Target, phosphohistidine phosphatase from Oceanithermus: MHLIRHARAQPRREGLPDGERALTAAGEAQAERLRAALERLEVRYALLWTSPLLRARQTADHLAPLAEVVAEEPALAGGWGPELLERLLVRGKTVAVVAHEPELSRVAAELLAGDPERAATFAFKKSGLLALRMRTGGAELRYLLTPGVLRRLL

Starting minibinder: SVDEKLYEDLKKLARELEEDLGVTVRFFPRNVLPTAGRTFEVLKSILDRKEGVEVEVKKGKDSAELRIKTPRKKYRFKVNFKSKSWEYEVEG

Predicted structure:
């Protein structure tokens, strides 16, 4: 399973509903670099889940060429835990999830370290990706991709 | 092309599933015919989470068929890989 934080979006401002904050030009470039890196790694998804919020959907749109199906999961908009990720798995297939902080880092800390209070150690960068192998009672970390690393390599 | 026309019917299925079940899905518009069997299996995994929905995927040597039964409608989508043809039907 890949956990992905949406790319850079417009800042919060008066008169702009939070769910309608779109990716910036920099955010679009971040999402495209992530797609290119995943292509080079020969990553393919059976299913790419996304939060219904615009910035997440737009990030998922950049990744859509890697996926057979892109689906929205309303629960990813906020307030979710590791049990949601278990429901989003597809047996024997690679799945991606595009979502938000603070849930991403909190769930990563719980799955990898057994302690959601260690979320700050697992803080996601915008367009950052954490590759996990899901296991009974937790997860194994496979790799971490950050926009800073990808920008230097691509 | 066959992929373009098949993709249009997949988009129609996606719209009808959203209206019927509130499920939001979309498909990549390339290689639609050769991937249809995998696409149907992924749709089944999504729709199996919905109460009152029955989903069946049948795969043959040269075909794949998706059947969905909801409280309101029945859906059938069949693809033949050898003849490069398909059928999409909704009843209800």
């Amino acid at each position: 399973m890949h956990l992905i934080r949406h790319a850079r979006a417009q800042p919060r401002r008066e008169g702009l509903p939070d769910g309608e904050r779109a990716l910036t030009a920099a955010g679009e470039a971040q999402a495209e670099r992530l797609r290119a890196a995943l292509e080079r790694l020969e990553v393919r998804y059976a299913l790419l889940w996304t939060s219904p919020l615009l910035r997440a959907r737009q990030t998922a749109d950049h990744l859509a060429p890697l996926a057979e199906v892109v689906a929205e999961e309303p629960a990813l908009a906020g307030g979710w835990g590791p049990e949601l990720l278990e429901r989003l798995l597809v047996r024997g297939k690679t799945v991606a999830v595009v979502a938000h902080e603070p849930e991403l880092s909190r769930v990563a800390a719980e799955l990898l370290a057994g302690d959601p209070e260690r979320a700050a150690t697992f803080a996601f960068k915008k367009s950052g990706l954490l590759a996990l192998r899901m296991r009974t009672g937790g997860a194994e970390l496979r790799y971490l991709l950050t926009p800073g690393v990808l920008r230097r390599l691509l | 092309s066959v992929d373009e026309k098949l993709y249009e019917d997949l988009k129609k299925l996606a719209r009808e599933l959203e209206e019927d079940l509130g499920v939001t899905v979309r498909f990549f518009p390339r290689n639609v015919l050769p991937t249809a069997g995998r696409t149907f299996e992924v749709l089944k995994s999504i729709l199996d989470r919905k109460e009152g929905v029955e989903v069946e995927v049948k795969k043959g040597k040269d075909s794949a068929e998706l059947r969905i039964k909801t409280p309101r409608k029945k859906y059938r989508f069949k693809v033949n890989f050898k003849s490069k043809s398909w059928e999409y039907e909704v009843e209800g």

All structures and effects reported here are computed predictions, not measurements.

## Variant 1

Q: The binder's Val25, in its first strand, rests against target Val69 and Ala71. Does mutating valine 25 to leucine improve predicted affinity?

A: No, predicted affinity drops, so the starting design remains the current lead. Leucine keeps Ala71 but loses Val69, suggesting that a longer side chain fits less well.

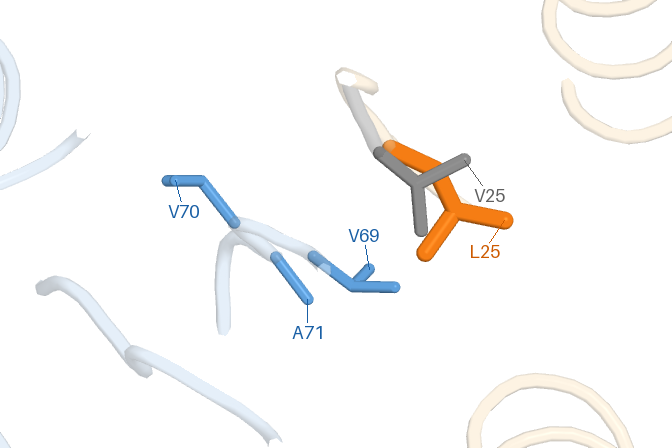
Valine 25 (gray) to leucine (orange), with target Val69, Val70 and Ala71 (blue). Only one of the repeated predictions is pictured each time, with dashes for its possible hydrogen bonds; some don't hold up in repeat predictions, and the text doesn't count them.

## Variant 2

Q: Thr35, in the binder's second helix, has no steady target contact. Does threonine 35 to arginine reduce modelled affinity?

A: No, it raises modelled affinity and joins the current lead. Arginine forms a salt bridge with Glu68 in a target loop, probably helped by both its reach and its positive charge.

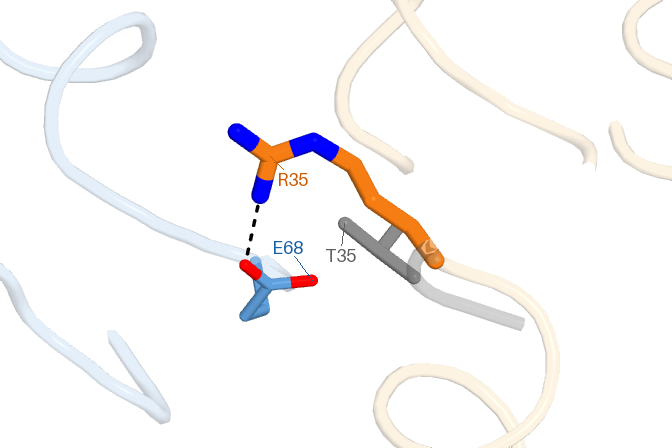
Threonine 35 to arginine, with target Glu68.

## Variant 3

Q: Binder strand residue Arg26 forms a salt bridge with target Asp61, touches Val70 and hydrogen-bonds to it backbone to backbone. What does arginine 26 to isoleucine do to the interaction?

A: It greatly loosens the predicted interaction. Of those contacts only the backbone bond survives, and binder Phe28 loses its backbone bond to target Glu68. The missing charge pair is a likely cause.

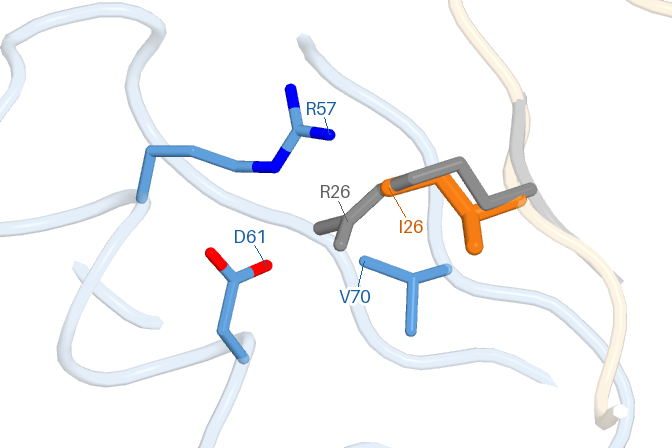
Arginine 26 to isoleucine, with target Arg57, Asp61 and Val70.

## Variant 4

Q: Leu33, in the binder's second helix, makes no lasting target contact. How does leucine 33 to glutamate change binding?

A: It erodes predicted binding. Glutamate finds no partner either, so the effect may be indirect: binder Val25 loses target Val69, and binder Arg30 approaches the target's like-charged Arg44.

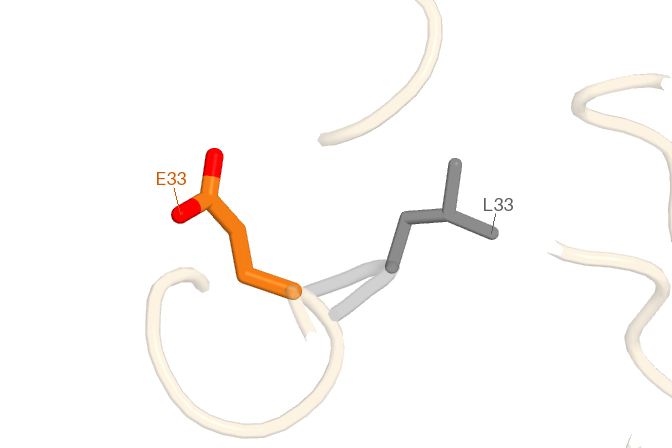
Leucine 33 to glutamate, with the earlier binder overlaid on the new pose.

## Variant 5

Q: The binder's Arg35 pairs with target Glu68. Can arginine 35 to tyrosine be regarded as beneficial?

A: No, it is predicted to be highly detrimental. Tyrosine makes no steady target contact, and its neutral ring presumably cannot replace the salt bridge.

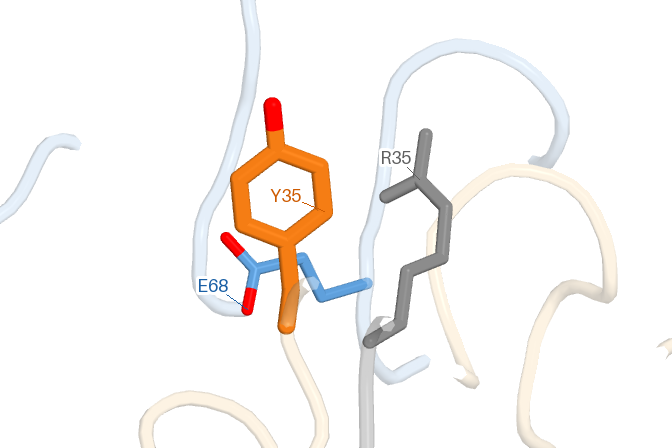
Arginine 35 to tyrosine, with target Glu68.

## Variant 6

Q: Binder Val25 meets Val69 and Ala71 on a target strand. Does valine 25 to phenylalanine improve computed affinity?

A: No, computed affinity drops steeply. The ring touches the same residues, so the contacts alone do not explain this; it may be too bulky for the space.

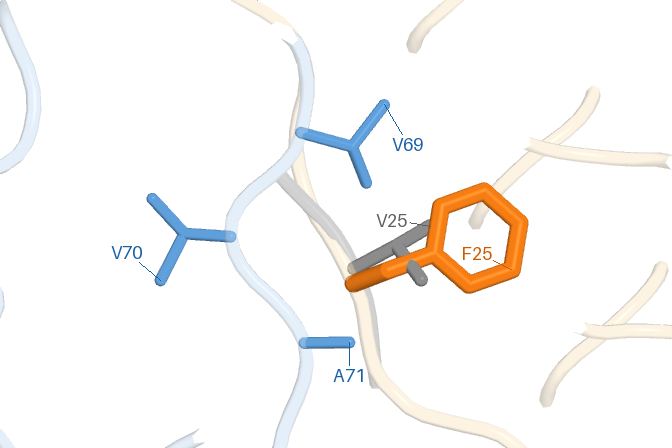
Valine 25 to phenylalanine, with target Val69, Val70 and Ala71.

## Variant 7

Q: Binder Arg35 lies against the target's oppositely charged Glu68. Does arginine 35 to phenylalanine reduce predicted affinity?

A: Yes, it reduces predicted affinity sharply. Like tyrosine, phenylalanine holds no target contact, suggesting that aromatic rings are poor partners for this acidic spot.

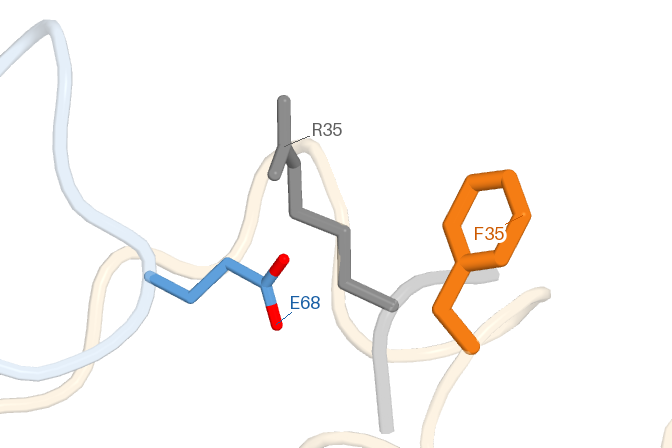
Arginine 35 to phenylalanine, with target Glu68.

## Variant 8

Q: Binder Arg26 engages target Asp61 and Val70. Say what arginine 26 to methionine does to the interaction.

A: It loosens the modelled interaction. Methionine loses the salt bridge but keeps the Val70 contacts and reaches target Arg57, which may be why it costs less than isoleucine.

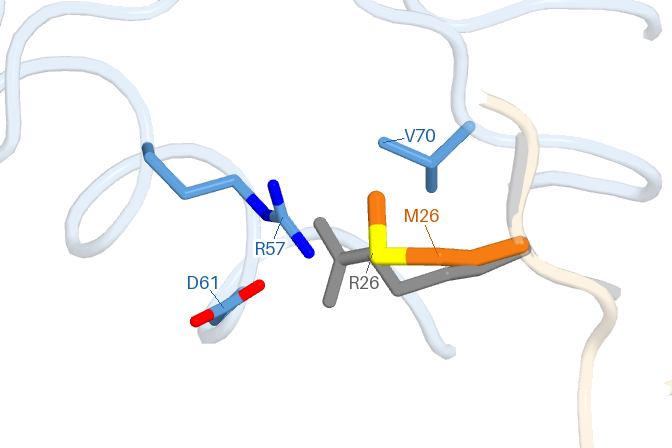
Arginine 26 to methionine, with target Arg57, Asp61 and Val70.

## Variant 9

Q: Thr24, in the binder's first strand, touches target Glu72 and shares a backbone hydrogen bond with it. Explain briefly how threonine 24 to valine changes binding.

A: It boosts predicted binding, and Val24 joins Arg35 in the current lead. The contacts are unchanged and offer no explanation. Valine's preference for strands may steady the backbone pairing.

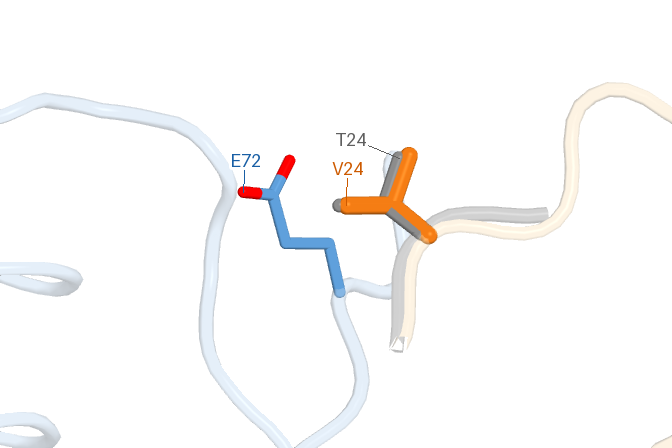
Threonine 24 to valine, with target Glu72.

## Variant 10

Q: Binder Arg26 bridges to Asp61 on a target helix and contacts Val70. Is arginine 26 to lysine beneficial?

A: No, it is predicted to be inconsequential, and arginine stays. Lysine stops packing against Val70 but keeps the backbone bond and salt bridge, suggesting that positive charge matters most here.

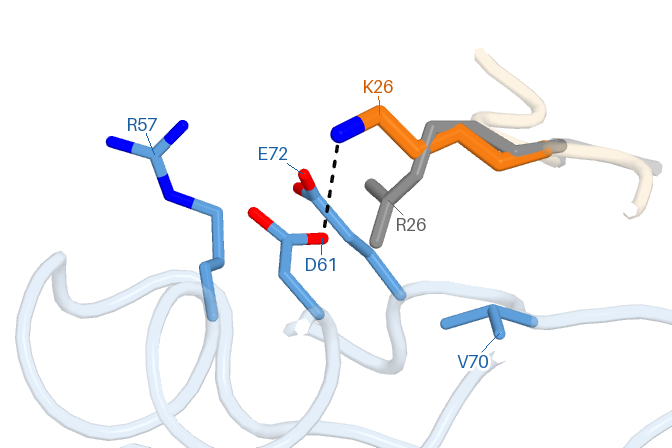
Arginine 26 to lysine, with target Arg57, Asp61, Val70 and Glu72.

## Variant 11

Q: In the current lead, Arg35 makes a salt bridge with target Glu68. Does arginine 35 to isoleucine improve expected affinity?

A: No, expected affinity falls a long way. Isoleucine touches Glu68 but cannot pair with its charge, so contact alone appears insufficient.

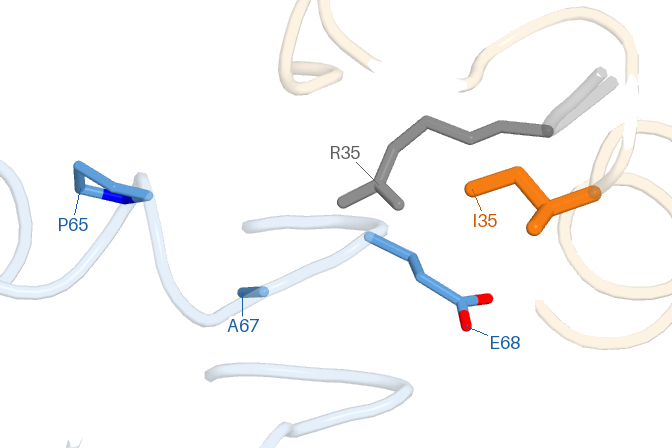
Arginine 35 to isoleucine, with target Pro65, Ala67 and Glu68.

## Variant 12

Q: The binder's Arg26 has target Asp61 and Val70 as partners. Does arginine 26 to leucine reduce modelled affinity?

A: Yes, it greatly reduces modelled affinity. Leucine preserves the packing and backbone bond with Val70, which points to the lost Asp61 salt bridge as the cause.

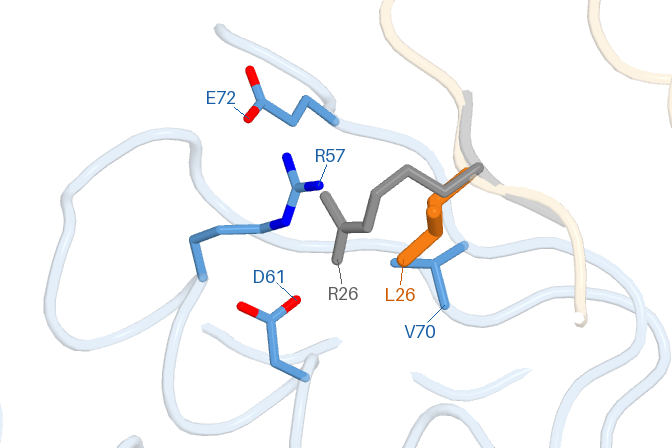
Arginine 26 to leucine, with target Arg57, Asp61, Val70 and Glu72.

## Variant 13

Q: Binder Val25 nestles against target Val69 and Ala71. What does valine 25 to tyrosine do to the interaction?

A: It severely loosens the predicted interaction. The binder cannot be placed reliably, so its contacts are uncertain, but crowding would fit the leucine and phenylalanine results.

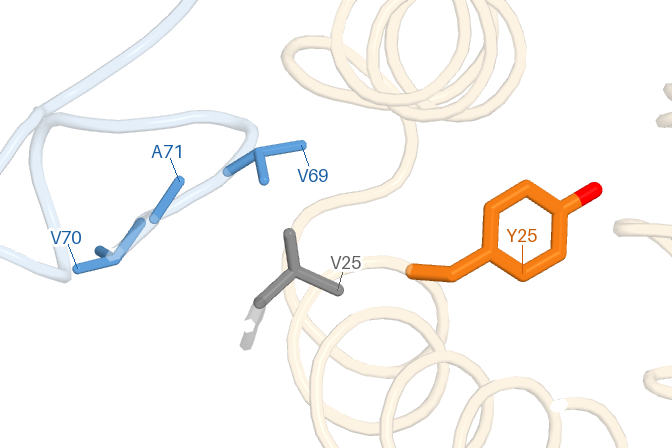
Valine 25 to tyrosine, overlaid on the earlier pose, with target Val69, Val70 and Ala71.

## Variant 14

Q: Ser45, in the binder's second helix, touches target Val90. How does serine 45 to alanine change binding?

A: It leaves predicted binding about as is, and serine stays. Alanine also touches Val90, so the hydroxyl seems dispensable.

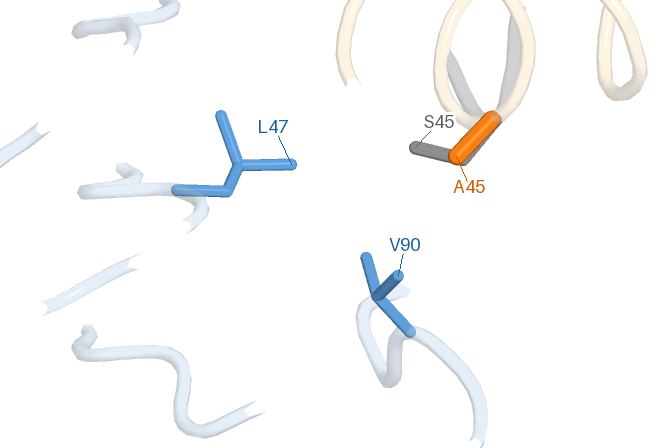
Serine 45 to alanine, with target Leu47 and Val90.

## Variant 15

Q: Binder Arg35 offers its positive charge to target Glu68. Can arginine 35 to glutamine be considered beneficial?

A: No, it is predicted to be detrimental. Glutamine only grazes Glu68, and a polar but neutral side chain apparently cannot stand in for the charge.

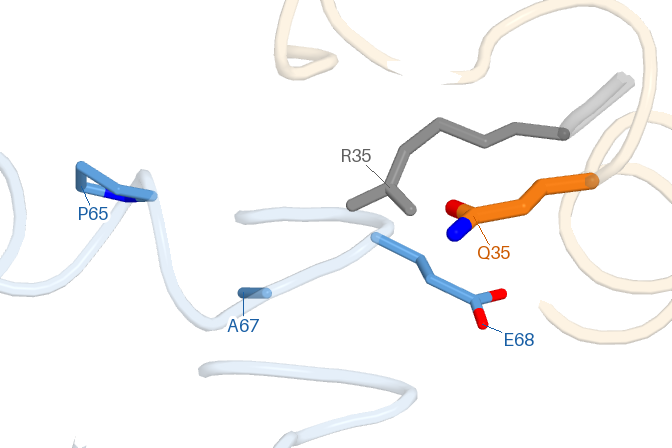
Arginine 35 to glutamine, with target Pro65, Ala67 and Glu68.

## Variant 16

Q: Arg49, in the binder's second helix, leans on target Trp49 and forms a salt bridge with Glu73. Does arginine 49 to leucine improve computed affinity?

A: No, computed affinity is steady, and arginine stays. Leucine keeps Trp49 and gains target Arg87, perhaps offsetting the loss of Glu73. Binder Arg35 also loses its salt bridge, and the contacts do not explain why that is tolerated here.

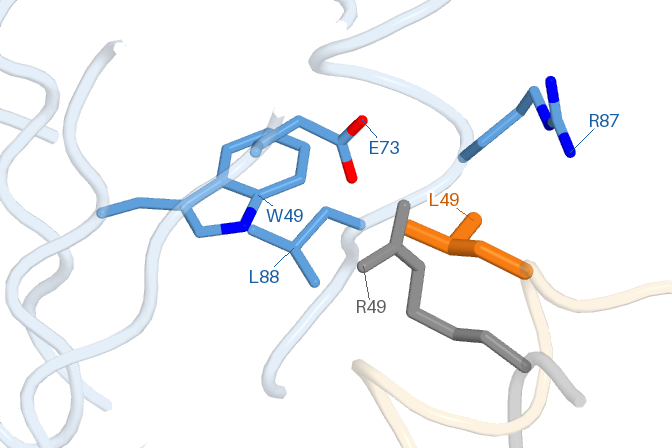
Arginine 49 to leucine, with target Trp49, Glu73, Arg87 and Leu88.

## Variant 17

Q: Phe28, in a binder loop, rests on target Pro65. Does phenylalanine 28 to asparagine reduce predicted affinity?

A: No, it raises predicted affinity and enters the current lead. Asparagine hydrogen-bonds to the backbone of target Pro65 and Ala67, touches Glu68 and shares a backbone bond with it. A small amide probably suits these exposed backbone groups better than a nonpolar ring.

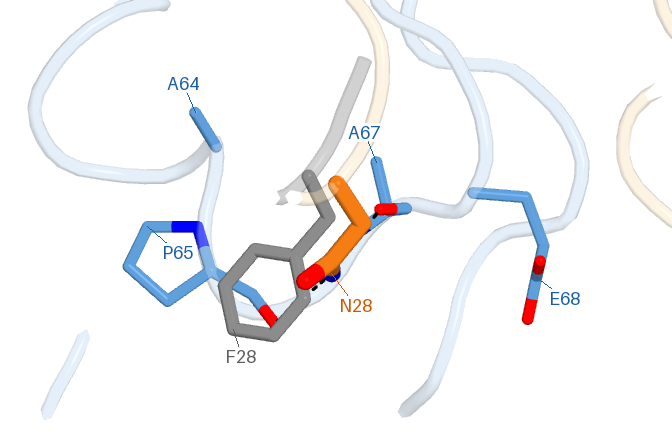
Phenylalanine 28 to asparagine, with target Ala64, Pro65, Ala67 and Glu68.

## Variant 18

Q: Arg38, in the binder's second helix, lies against target Glu68 in a salt bridge. Say what arginine 38 to valine does to the interaction.

A: Nothing notable; the predicted interaction holds, and arginine stays. Valine touches Glu68 without the bridge, possibly tolerated because binder Arg35 already supplies a positive partner.

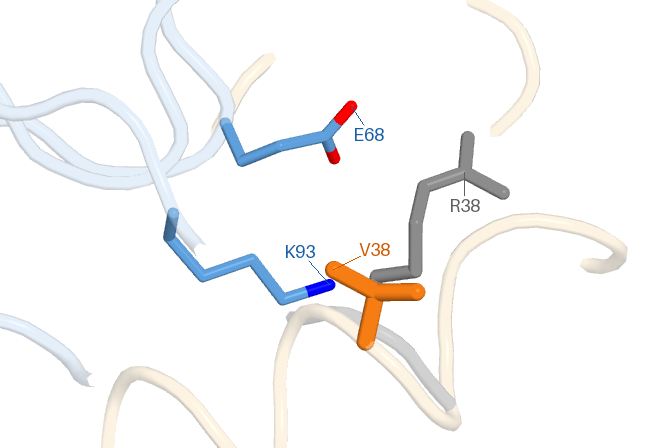
Arginine 38 to valine, with target Glu68 and Lys93.

## What the predictions favor

The best design carries threonine 24 to valine, phenylalanine 28 to asparagine and threonine 35 to arginine. It is predicted to bind far better than the start, with a confidently modelled interface.

Its sequence: SVDEKLYEDLKKLARELEEDLGVVVRFNPRNVLPRAGRTFEVLKSILDRKEGVEVEVKKGKDSAELRIKTPRKKYRFKVNFKSKSWEYEVEG

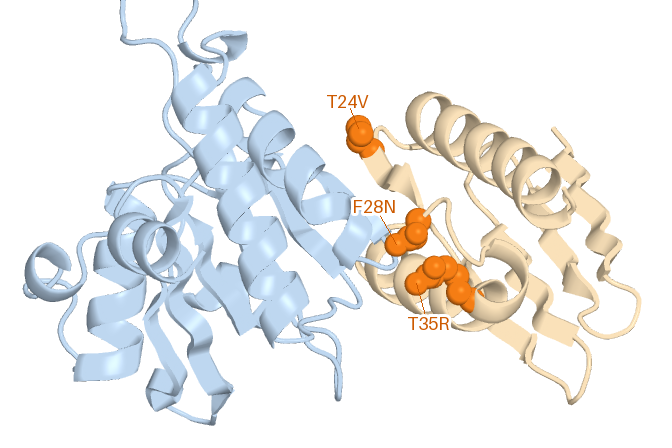
The final complex, with the target pale blue, the binder pale orange and the mutated side chains as orange spheres.

The predictions favor a binder strand that pairs with the target's backbone at Val70 and Glu72. On that strand, position 24 does better with valine than threonine, position 25 prefers compact valine against target Val69 and Ala71, and position 26 needs arginine or lysine for target Asp61. In the following binder loop, Asn28 supplies hydrogen bonds to the target's backbone.

On the binder's second helix, the predictions favor Arg35 facing target Glu68, while positions 38, 45 and 49 each tolerate the one replacement tried. Binder Phe27, Val42 and Ile46 cover a hydrophobic patch of target Ala46, Leu47, Trp49 and Val69, though no variant tests them.

The predictions argue against larger side chains at binder position 25, uncharged ones at 26 or 35, and glutamate at 33.